Reading a Helical Surface: Substitutions in a Minibinder Against Acryloyl-CoA Reductase

The target is acryloyl-CoA reductase (NADH) from Thermodesulfobacteriota, possibly a single domain of it. The binder covers two helical stretches of its surface, one running from K21 to E39 and the other from R76 to K88. This surface is mixed. W80, Y84 and Y79 offer broad aromatic faces, A28, G32 and A83 are small, and charges are scattered around them: K21, R76 and K88 positive, E39 and D87 negative.

Target sequence: MTNLVGKEGHGFYQLMDFFNKTRNHVAAQGVGVAQGALELAVSHVKKRKAFGGSLSRFQGIQFIIAEMATRIEAARSMYWRAAYSVDKGKPDPALISMAKWNAGDTAVYVTNQALQLHGGYGYIAEYDIQRFYRDAKIVEIYEGSKEVEKAIIASELLKR

The binder is a 71-residue helical minibinder. Its helix 1 lies along W80, Y84 and D87 of the target, while its helix 3 and the loop before it sit near Q35, E39 and R76.

Starting design: GEEDEQMRAAVRVVIRSMVDDPAEQAAMMREFEELLAEEEAELGGDPRFSRPALGDRALQRLLFRFRRRQQ

Here is the predicted structure of the unmutated complex.
Amino acid sequence: MTNLVGKEGHGFYQLMDFFNKTRNHVAAQGVGVAQGALELAVSHVKKRKAFGGSLSRFQGIQFIIAEMATRIEAARSMYWRAAYSVDKGKPDPALISMAKWNAGDTAVYVTNQALQLHGGYGYIAEYDIQRFYRDAKIVEIYEGSKEVEKAIIASELLKR
Amino acid sequence: GEEDEQMRAAVRVVIRSMVDDPAEQAAMMREFEELLAEEEAELGGDPRFSRPALGDRALQRLLFRFRRRQQ
Repeated sequence: MTNLVGKEGHGFYQLMDFFNKTRNHVAAQGVGVAQGALELAVSHVKKRKAFGGSLSRFQGIQFIIAEMATRIEAARSMYWRAAYSVDKGKPDPALISMAKWNAGDTAVYVTNQALQLHGGYGYIAEYDIQRFYRDAKIVEIYEGSKEVEKAIIASELLKR
Repeated sequence: GEEDEQMRAAVRVVIRSMVDDPAEQAAMMREFEELLAEEEAELGGDPRFSRPALGDRALQRLLFRFRRRQQ
């Protein structure tokens, strides 16, 4: 870390830059895991038959898929905006924290729902979705406590 | 458009978090574009897969390949 020579103000900027890049990487992983889980869930409910037709015809399953897709869209949009602020040299710390927190929650939510959609009908496909769920939990753990993200968001909003 | 620029900005930021060497960063960005083109060729126009979702898929493939190369 040779760029830490001016350790006063310059060290702080380098540390903040590192945090901003790391959070976006974790957010990208969370959203990617969630997207993969949604795709497996959609494929499963379209192919799986029960009660005279595919699972995809039941409104309850349709609503679950819709919620999964909606959360992924929101999480992706937020982390793309957060990353864009970093890429343009104007990082938005509140947005970055929101994006990281939301991506982690979305990954866990979507993979859990995908697992439930598979688990009620059991199979080899459940093994694949189990791996996505473990990956989502790992992302959440590496991101640290949600309380830290909430504190950062609140600090940015309240200092104005 | 703006959505594509935000996507590519996100990919650049993710790549920079993994490697410091600009030549490697550029190579990884080219690899992302190739993977995205593959996703678009296979799934483009399919209403089940939005263009942002194809971006997610391409990026996840890139990250998977990177992790394997580090092992």

None of these binders has been made or tested; the structures and the binding effects alike are predictions. Each trial starts from the template, the best design so far, and a variant replaces it only by ranking higher.

Trial 1. The substitutions are D56V and L59M, both in binder helix 3. D56 packs against target Q35 and forms a salt bridge with target R76; L59 only grazes target A28 and Y79. The variant ranks far lower, and the template stays. Its predicted pose is too uncertain to give new contacts. A likely factor is that valine, having no charge, cannot pair with R76, though L59M changes at the same time.

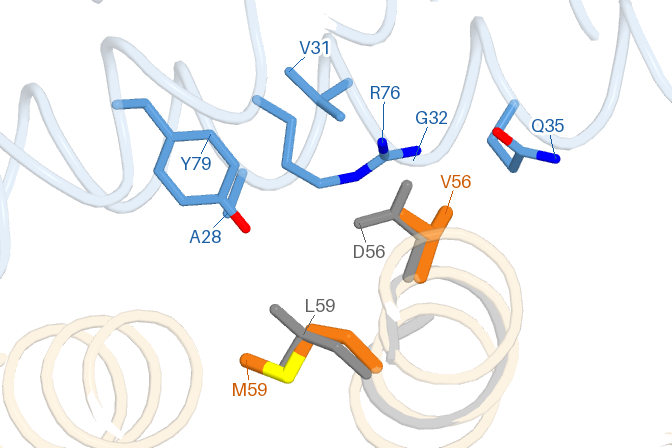
D56V and L59M near target Q35, R76, A28 and Y79, with the old side chains gray, the new ones orange and the target's residues blue. Dashes in these pictures mark polar contacts in a single prediction; the text goes by what most predictions agree on, which may be fewer bonds.

Trial 2. Two more helix 3 positions change, A53D and Q60N. A53 packs on target Q35, and the side chain of Q60 hydrogen-bonds to the backbone of target A28 while resting on G32. In the prediction this pair comes out behind, so the template is kept. No reliable new contacts can be read. Asparagine is shorter than glutamine and may not reach as well, but the pair cannot be separated.

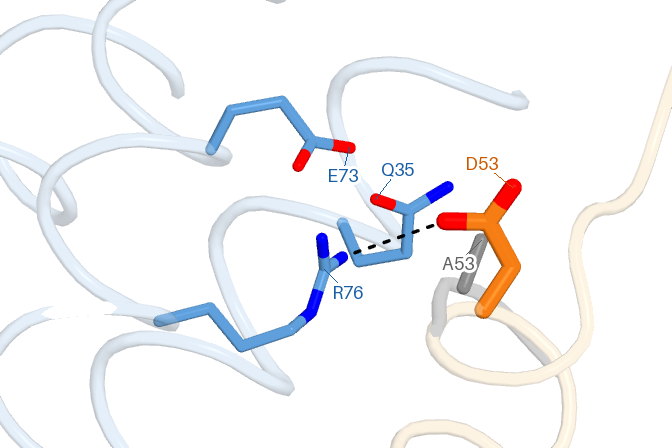
A53D beside target Q35, E73 and R76.

Trial 3. In binder helix 1, the substitutions are A10I and M18Q. A10 packs on target W80, and M18 packs on target H25. The result is a much poorer predicted binder, and the template is unchanged. The model does not settle on a pose for it. One possibility is that the bulkier isoleucine crowds a place where alanine fits; another is that polar glutamine replaces methionine poorly.

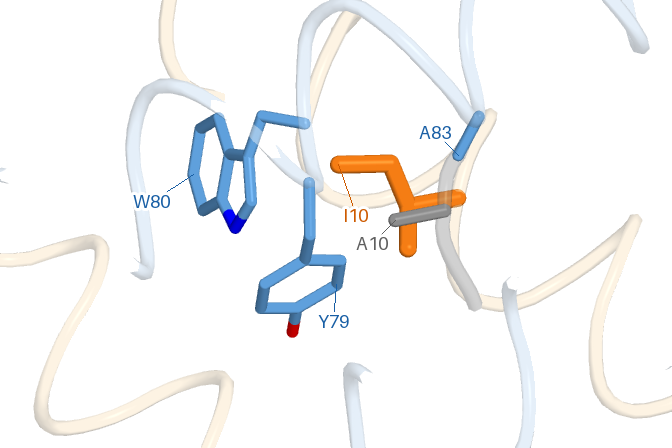
A10I beside target Y79, W80 and A83.

Trial 4. A single substitution, Q6L, falls in helix 1, where Q6 packs on target W80 and Y84. This variant ranks far higher and becomes the template. L6 touches the same two aromatic residues, so the gain is not a matter of new partners. Leucine is nonpolar, which probably suits these aromatic faces better than glutamine's polar amide.

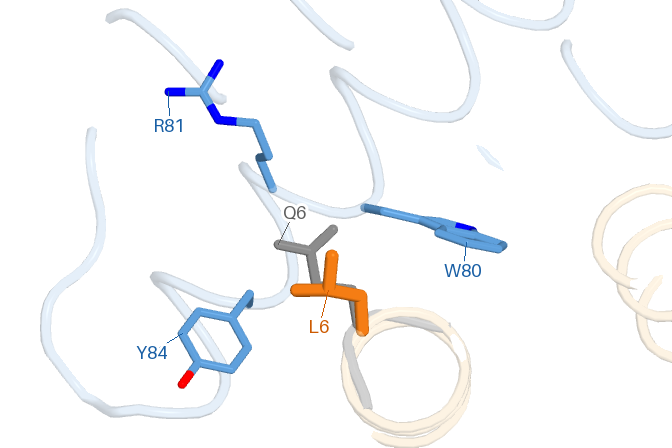
Q6L beside target W80, R81 and Y84.

Trial 5. R12E and V13Y are neighbors in helix 1. R12 forms a salt bridge with target D87, with K88 of like charge nearby; V13 packs among target K21, N24, A83, V86 and D87. The pair ranks far lower, and the template carrying L6 stays. E12 now sits close to D87, negative beside negative, which is a plausible cause. Y13 gains a hydrogen bond to N24 but loses its packing on K21 and D87. Nearby, the binder's R16 loses its own salt bridge with D87, and S17 loses its hydrogen bond to H25.

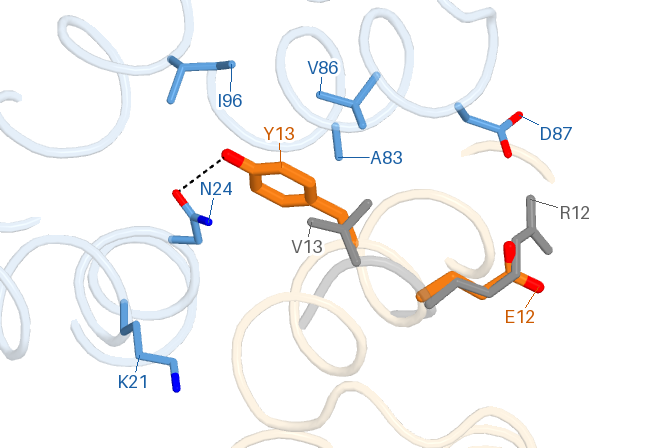
V13Y and R12E beside target K21, N24, A83, V86, D87 and I96.

Trial 6. The substitutions are E5K in helix 1 and S50D in the loop before helix 3. E5 packs on target Y84 and forms a salt bridge with target K88, while S50 just brushes target E73. Together they make a poorer predicted binder, and the template is retained. K5 keeps no steady contact with the target, and D50 lies near E73, which carries the same charge. Both changes put like charges in the same neighborhood, a reasonable explanation that leaves their shares unknown.

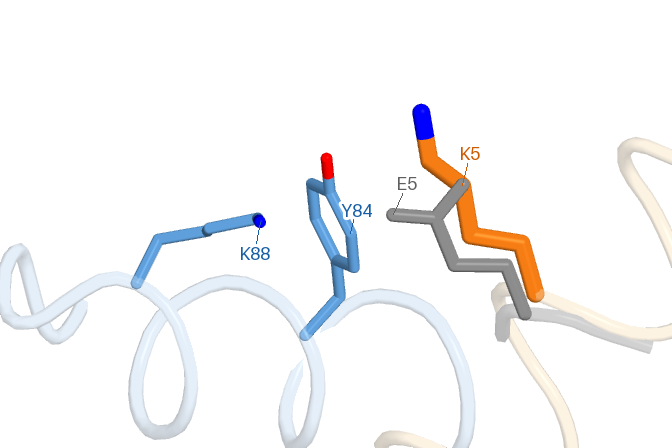
E5K beside target Y84 and K88.

Trial 7. D4A is in helix 1 and P52L is at the start of helix 3. D4 has no steady contact with the target; P52 packs on target R76 and W80. The variant falls far behind in the prediction, and the template stands. L52 still packs on R76 but no longer on W80, and the binder's E3 and V14 lose their packing on W80 and H25. The loss of contact around W80 may matter, although D4A could also contribute.

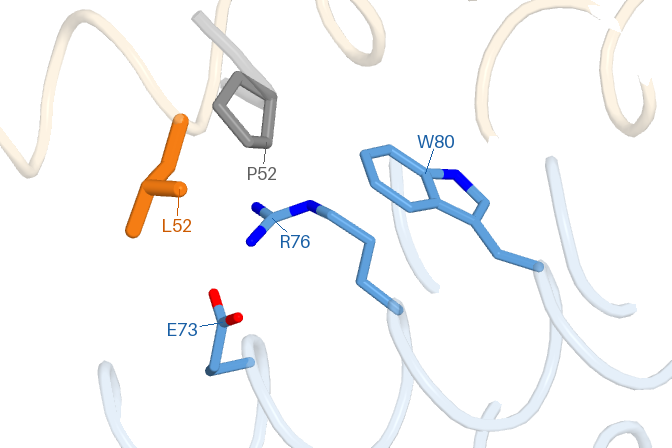
P52L beside target E73, R76 and W80.

Trial 8. Q60N returns, this time with R67A, both in helix 3. In the current template Q60 packs on target G32, and R67 lightly touches target H25 and Q29. The pair ranks lower, leaving the template as it was. N60 only skims G32, A67 reaches nothing on the target, and the binder's A53 loses its packing on Q35. Shorter side chains at both positions probably reach the target less well.

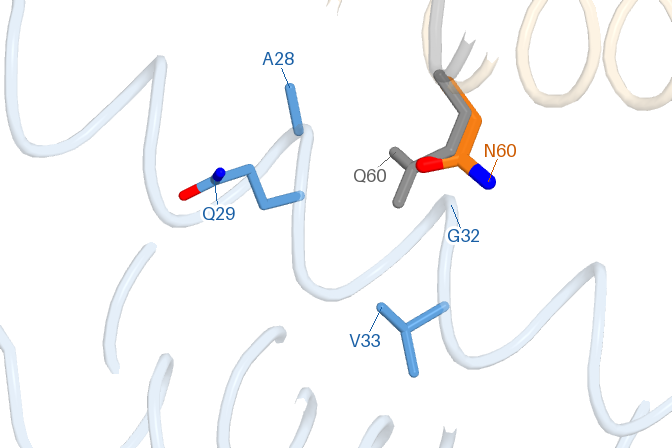
Q60N beside target A28, Q29, G32 and V33.

Trial 9. R48V changes the loop before helix 3, and Q60M changes helix 3. R48 sits near target K46, positive beside positive, and Q60 packs on target G32. This variant comes out ahead in the prediction and is the new template. V48 packs on target L38, E39 and V42, and its backbone hydrogen-bonds to Q35; M60 still packs on G32. Removing a like charge and adding nonpolar surface both seem favorable, but the trial does not say which substitution matters more.

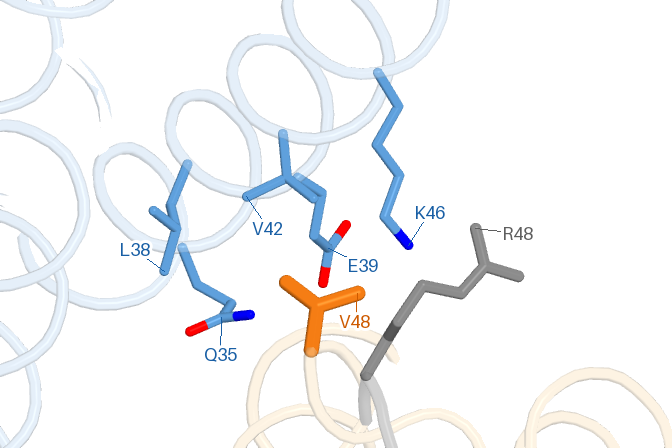
R48V beside target Q35, L38, E39, V42 and K46.

Trial 10. L63I is a single substitution in helix 3, where L63 packs on target H25. It ranks level with the template, which therefore stays. I63 makes only light contact with H25 and Q29, while the binder's M60 now packs on Q29 and R67 hydrogen-bonds to it. Leucine and isoleucine are alike in size and polarity, which fits the even result.

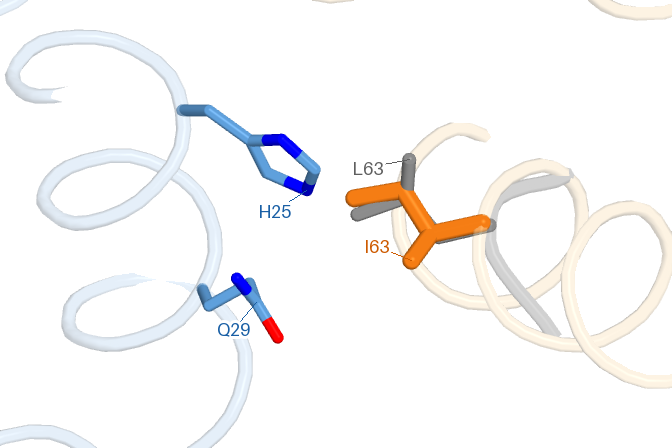
L63I beside target H25 and Q29.

Trial 11. M7I lies in helix 1 and L43A in helix 2. M7 packs on target W80; L43 has no steady contact with the target. The pair is a far poorer predicted binder, and the template remains. I7 still packs on W80, and the binder's A10 shifts its packing from W80 to Y79 while A9 loses Y84. These modest shifts do not clearly explain so large a drop. Cutting L43 down to alanine may disturb the binder itself, but that is a guess.

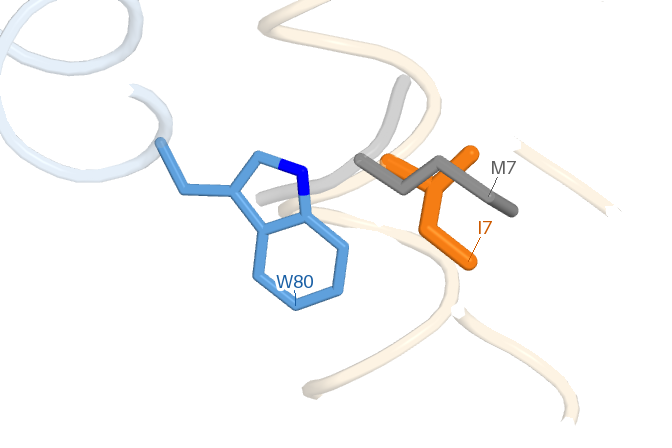
M7I beside target W80.

Trial 12. M7F tests the same helix 1 position alone, starting again from M7 packed on target W80. It ranks lower, and the template is kept. F7 also packs on W80, and the binder's E5 even gains packing on Y84 and a salt bridge with K88. The contacts therefore do not explain the loss. Phenylalanine's rigid ring may simply be less accommodating here than methionine's flexible chain.

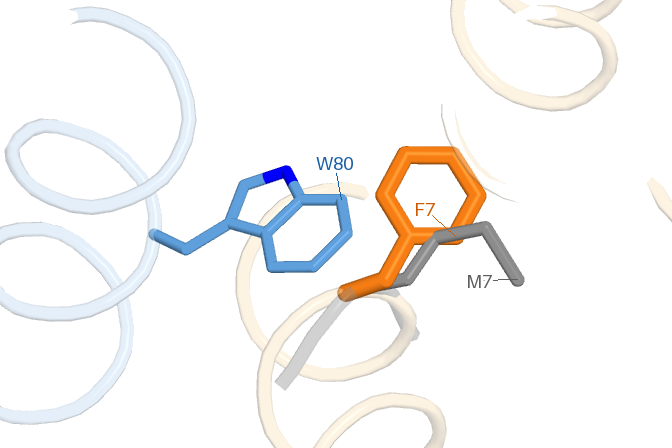
M7F beside target W80.

Trial 13. R16A is in helix 1, and V19T is in the loop after it. R16 packs on target K21 and forms a salt bridge with target D87; V19 has no steady contact. The variant shows no real change in rank, so the template carries on. A16 still packs on K21 but has no charge to offer D87. The binder's R12 may satisfy D87 well enough alone.

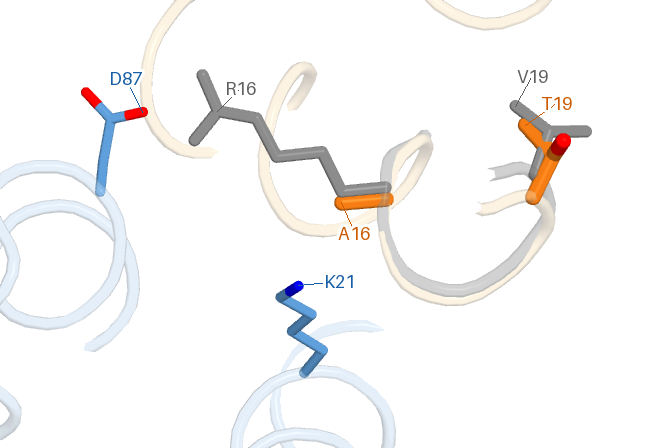
R16A and V19T beside target K21 and D87.

Trial 14. L59W and M60Q are adjacent in helix 3. L59 grazes target A28 and Y79, and M60 packs on target G32. The pair drops far down the ranking, and the template holds. W59 touches H25 and A28 only lightly, and Q60 has just light contact with A28, Q29 and G32. The binder's E5 gains a salt bridge with K88, which evidently does not compensate. A bulky tryptophan with so little contact is a likely burden, though the return to glutamine may count too.

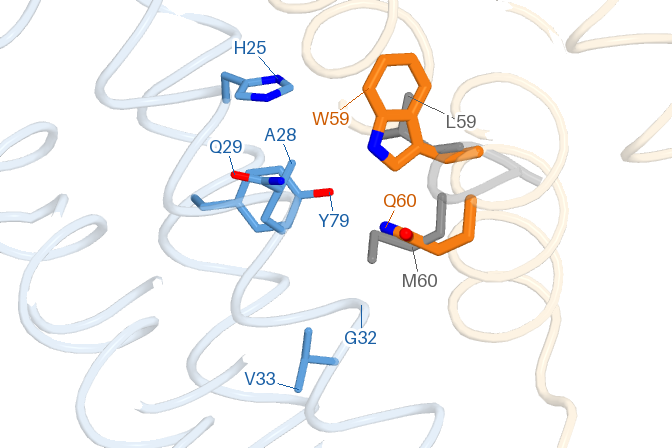
M60Q and L59W beside target H25, A28, Q29, G32, V33 and Y79.

Trial 15. A53V and L63M both fall in helix 3. A53 packs on target Q35, and L63 packs on target H25. Their rank is about equal to the template's, which stays in place. V53 keeps Q35, and M63 extends its packing from H25 to A28 and Q29. Meanwhile the binder's V48 loses its backbone hydrogen bond to Q35 and its packing on L38 and E39. Gains and losses may roughly cancel.

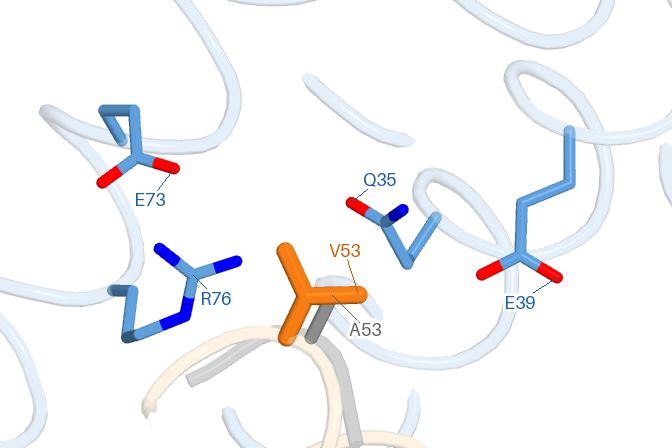
A53V beside target Q35, E39, E73 and R76.

Trial 16. E5T is a single helix 1 substitution. In this template E5 has only light contact with target Y84 and K88. The prediction barely moves, and the template is not replaced. T5 still grazes Y84 and no longer reaches K88. Since the glutamate was making little contact, losing its charge probably costs little.

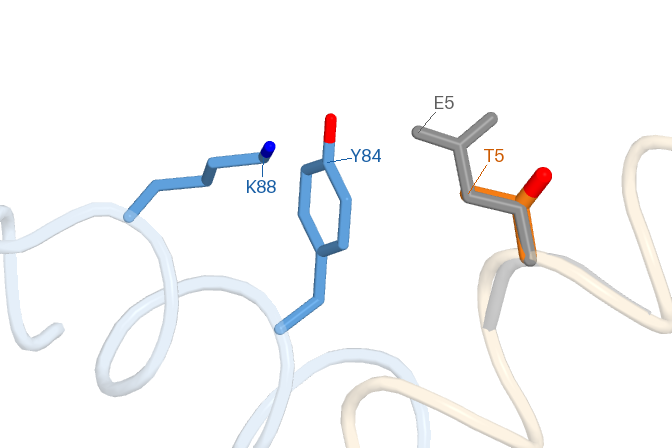
E5T beside target Y84 and K88.

Trial 17. A9I and A10F enlarge two neighboring alanines in helix 1. A9 packs on target Y84 and D87, and A10 packs on target W80. The variant ranks far lower, and the template is unchanged. Yet its contacts grow: I9 keeps Y84 and D87, while F10 packs on A28, Y79, W80 and A83. More contact is thus not the same as a better fit, and the added bulk may strain the helix's close approach.

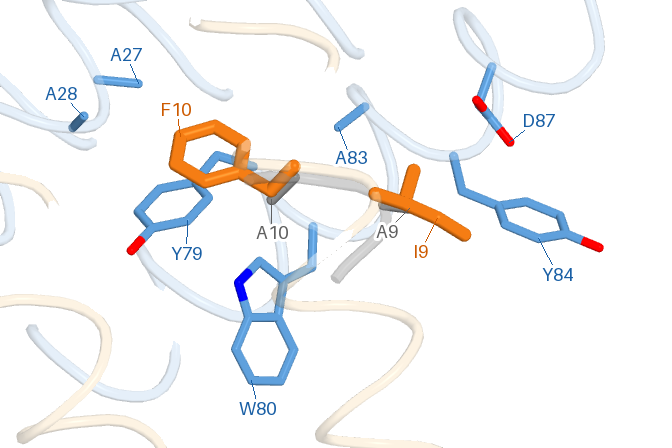
A10F and A9I beside target A27, A28, Y79, W80, A83, Y84 and D87.

Trial 18. L6I revisits helix 1, where L6 packs on target W80 and Y84. It ranks alongside the template, with no meaningful difference, so L6 stays. I6 packs on the same two residues. Both side chains are nonpolar and similar in size, which is probably what counts here.

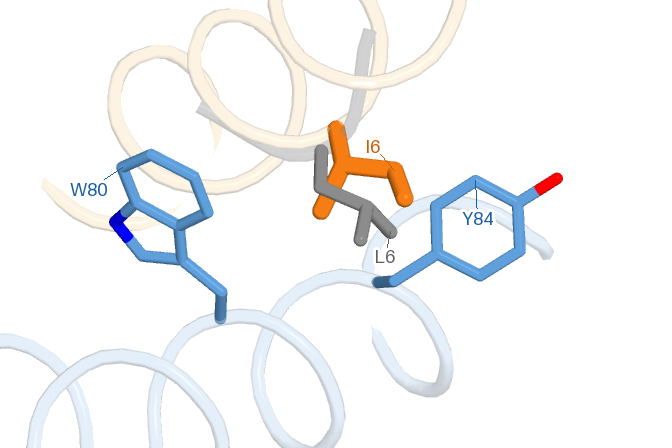
L6I beside target W80 and Y84.

The best design overall is the template set in trial 9. It differs from the start by Q6L, R48V and Q60M, and is predicted to be a far better binder than the starting design.

Final design: GEEDELMRAAVRVVIRSMVDDPAEQAAMMREFEELLAEEEAELGGDPVFSRPALGDRALMRLLFRFRRRQQ

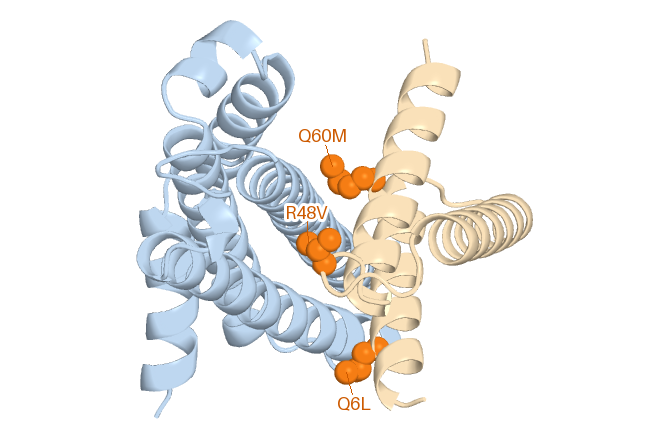
The whole final complex, with the target pale blue, the binder pale orange and the side chains that differ from the start shown as orange spheres.

What does this target want from a binder? The predictions favor a nonpolar helix 1 face against W80 and Y84. Position 6 gives the clearest lesson, because Q6L acts alone and isoleucine does as well as leucine. Position 7 favors methionine: phenylalanine alone ranks lower, and isoleucine fares badly beside L43A. Positions 9 and 10 appear to want small alanines, though every enlargement there came with another substitution.

Near D87, a positive charge at position 12 looks sensible, and a negative one is best avoided. R16 seems less essential, since R16A with V19T costs nothing. At position 5, threonine does as well as glutamate, while lysine is a doubtful choice near K88.

On the other side, position 48 favors a nonpolar side chain over a positive one near K46, and position 60 favors methionine on G32, with the caution that these two gains arrived together. Asparagine at 60 ranks lower in both of its pairings. Position 56 probably needs its negative charge for R76, and P52 is best kept, but neither was tested alone. Position 63 tolerates leucine, isoleucine and probably methionine; position 53 probably accepts valine as well as alanine.

The broader advice is to match polarity and charge first, add bulk sparingly, and not to treat a longer list of contacts as proof of a better binder.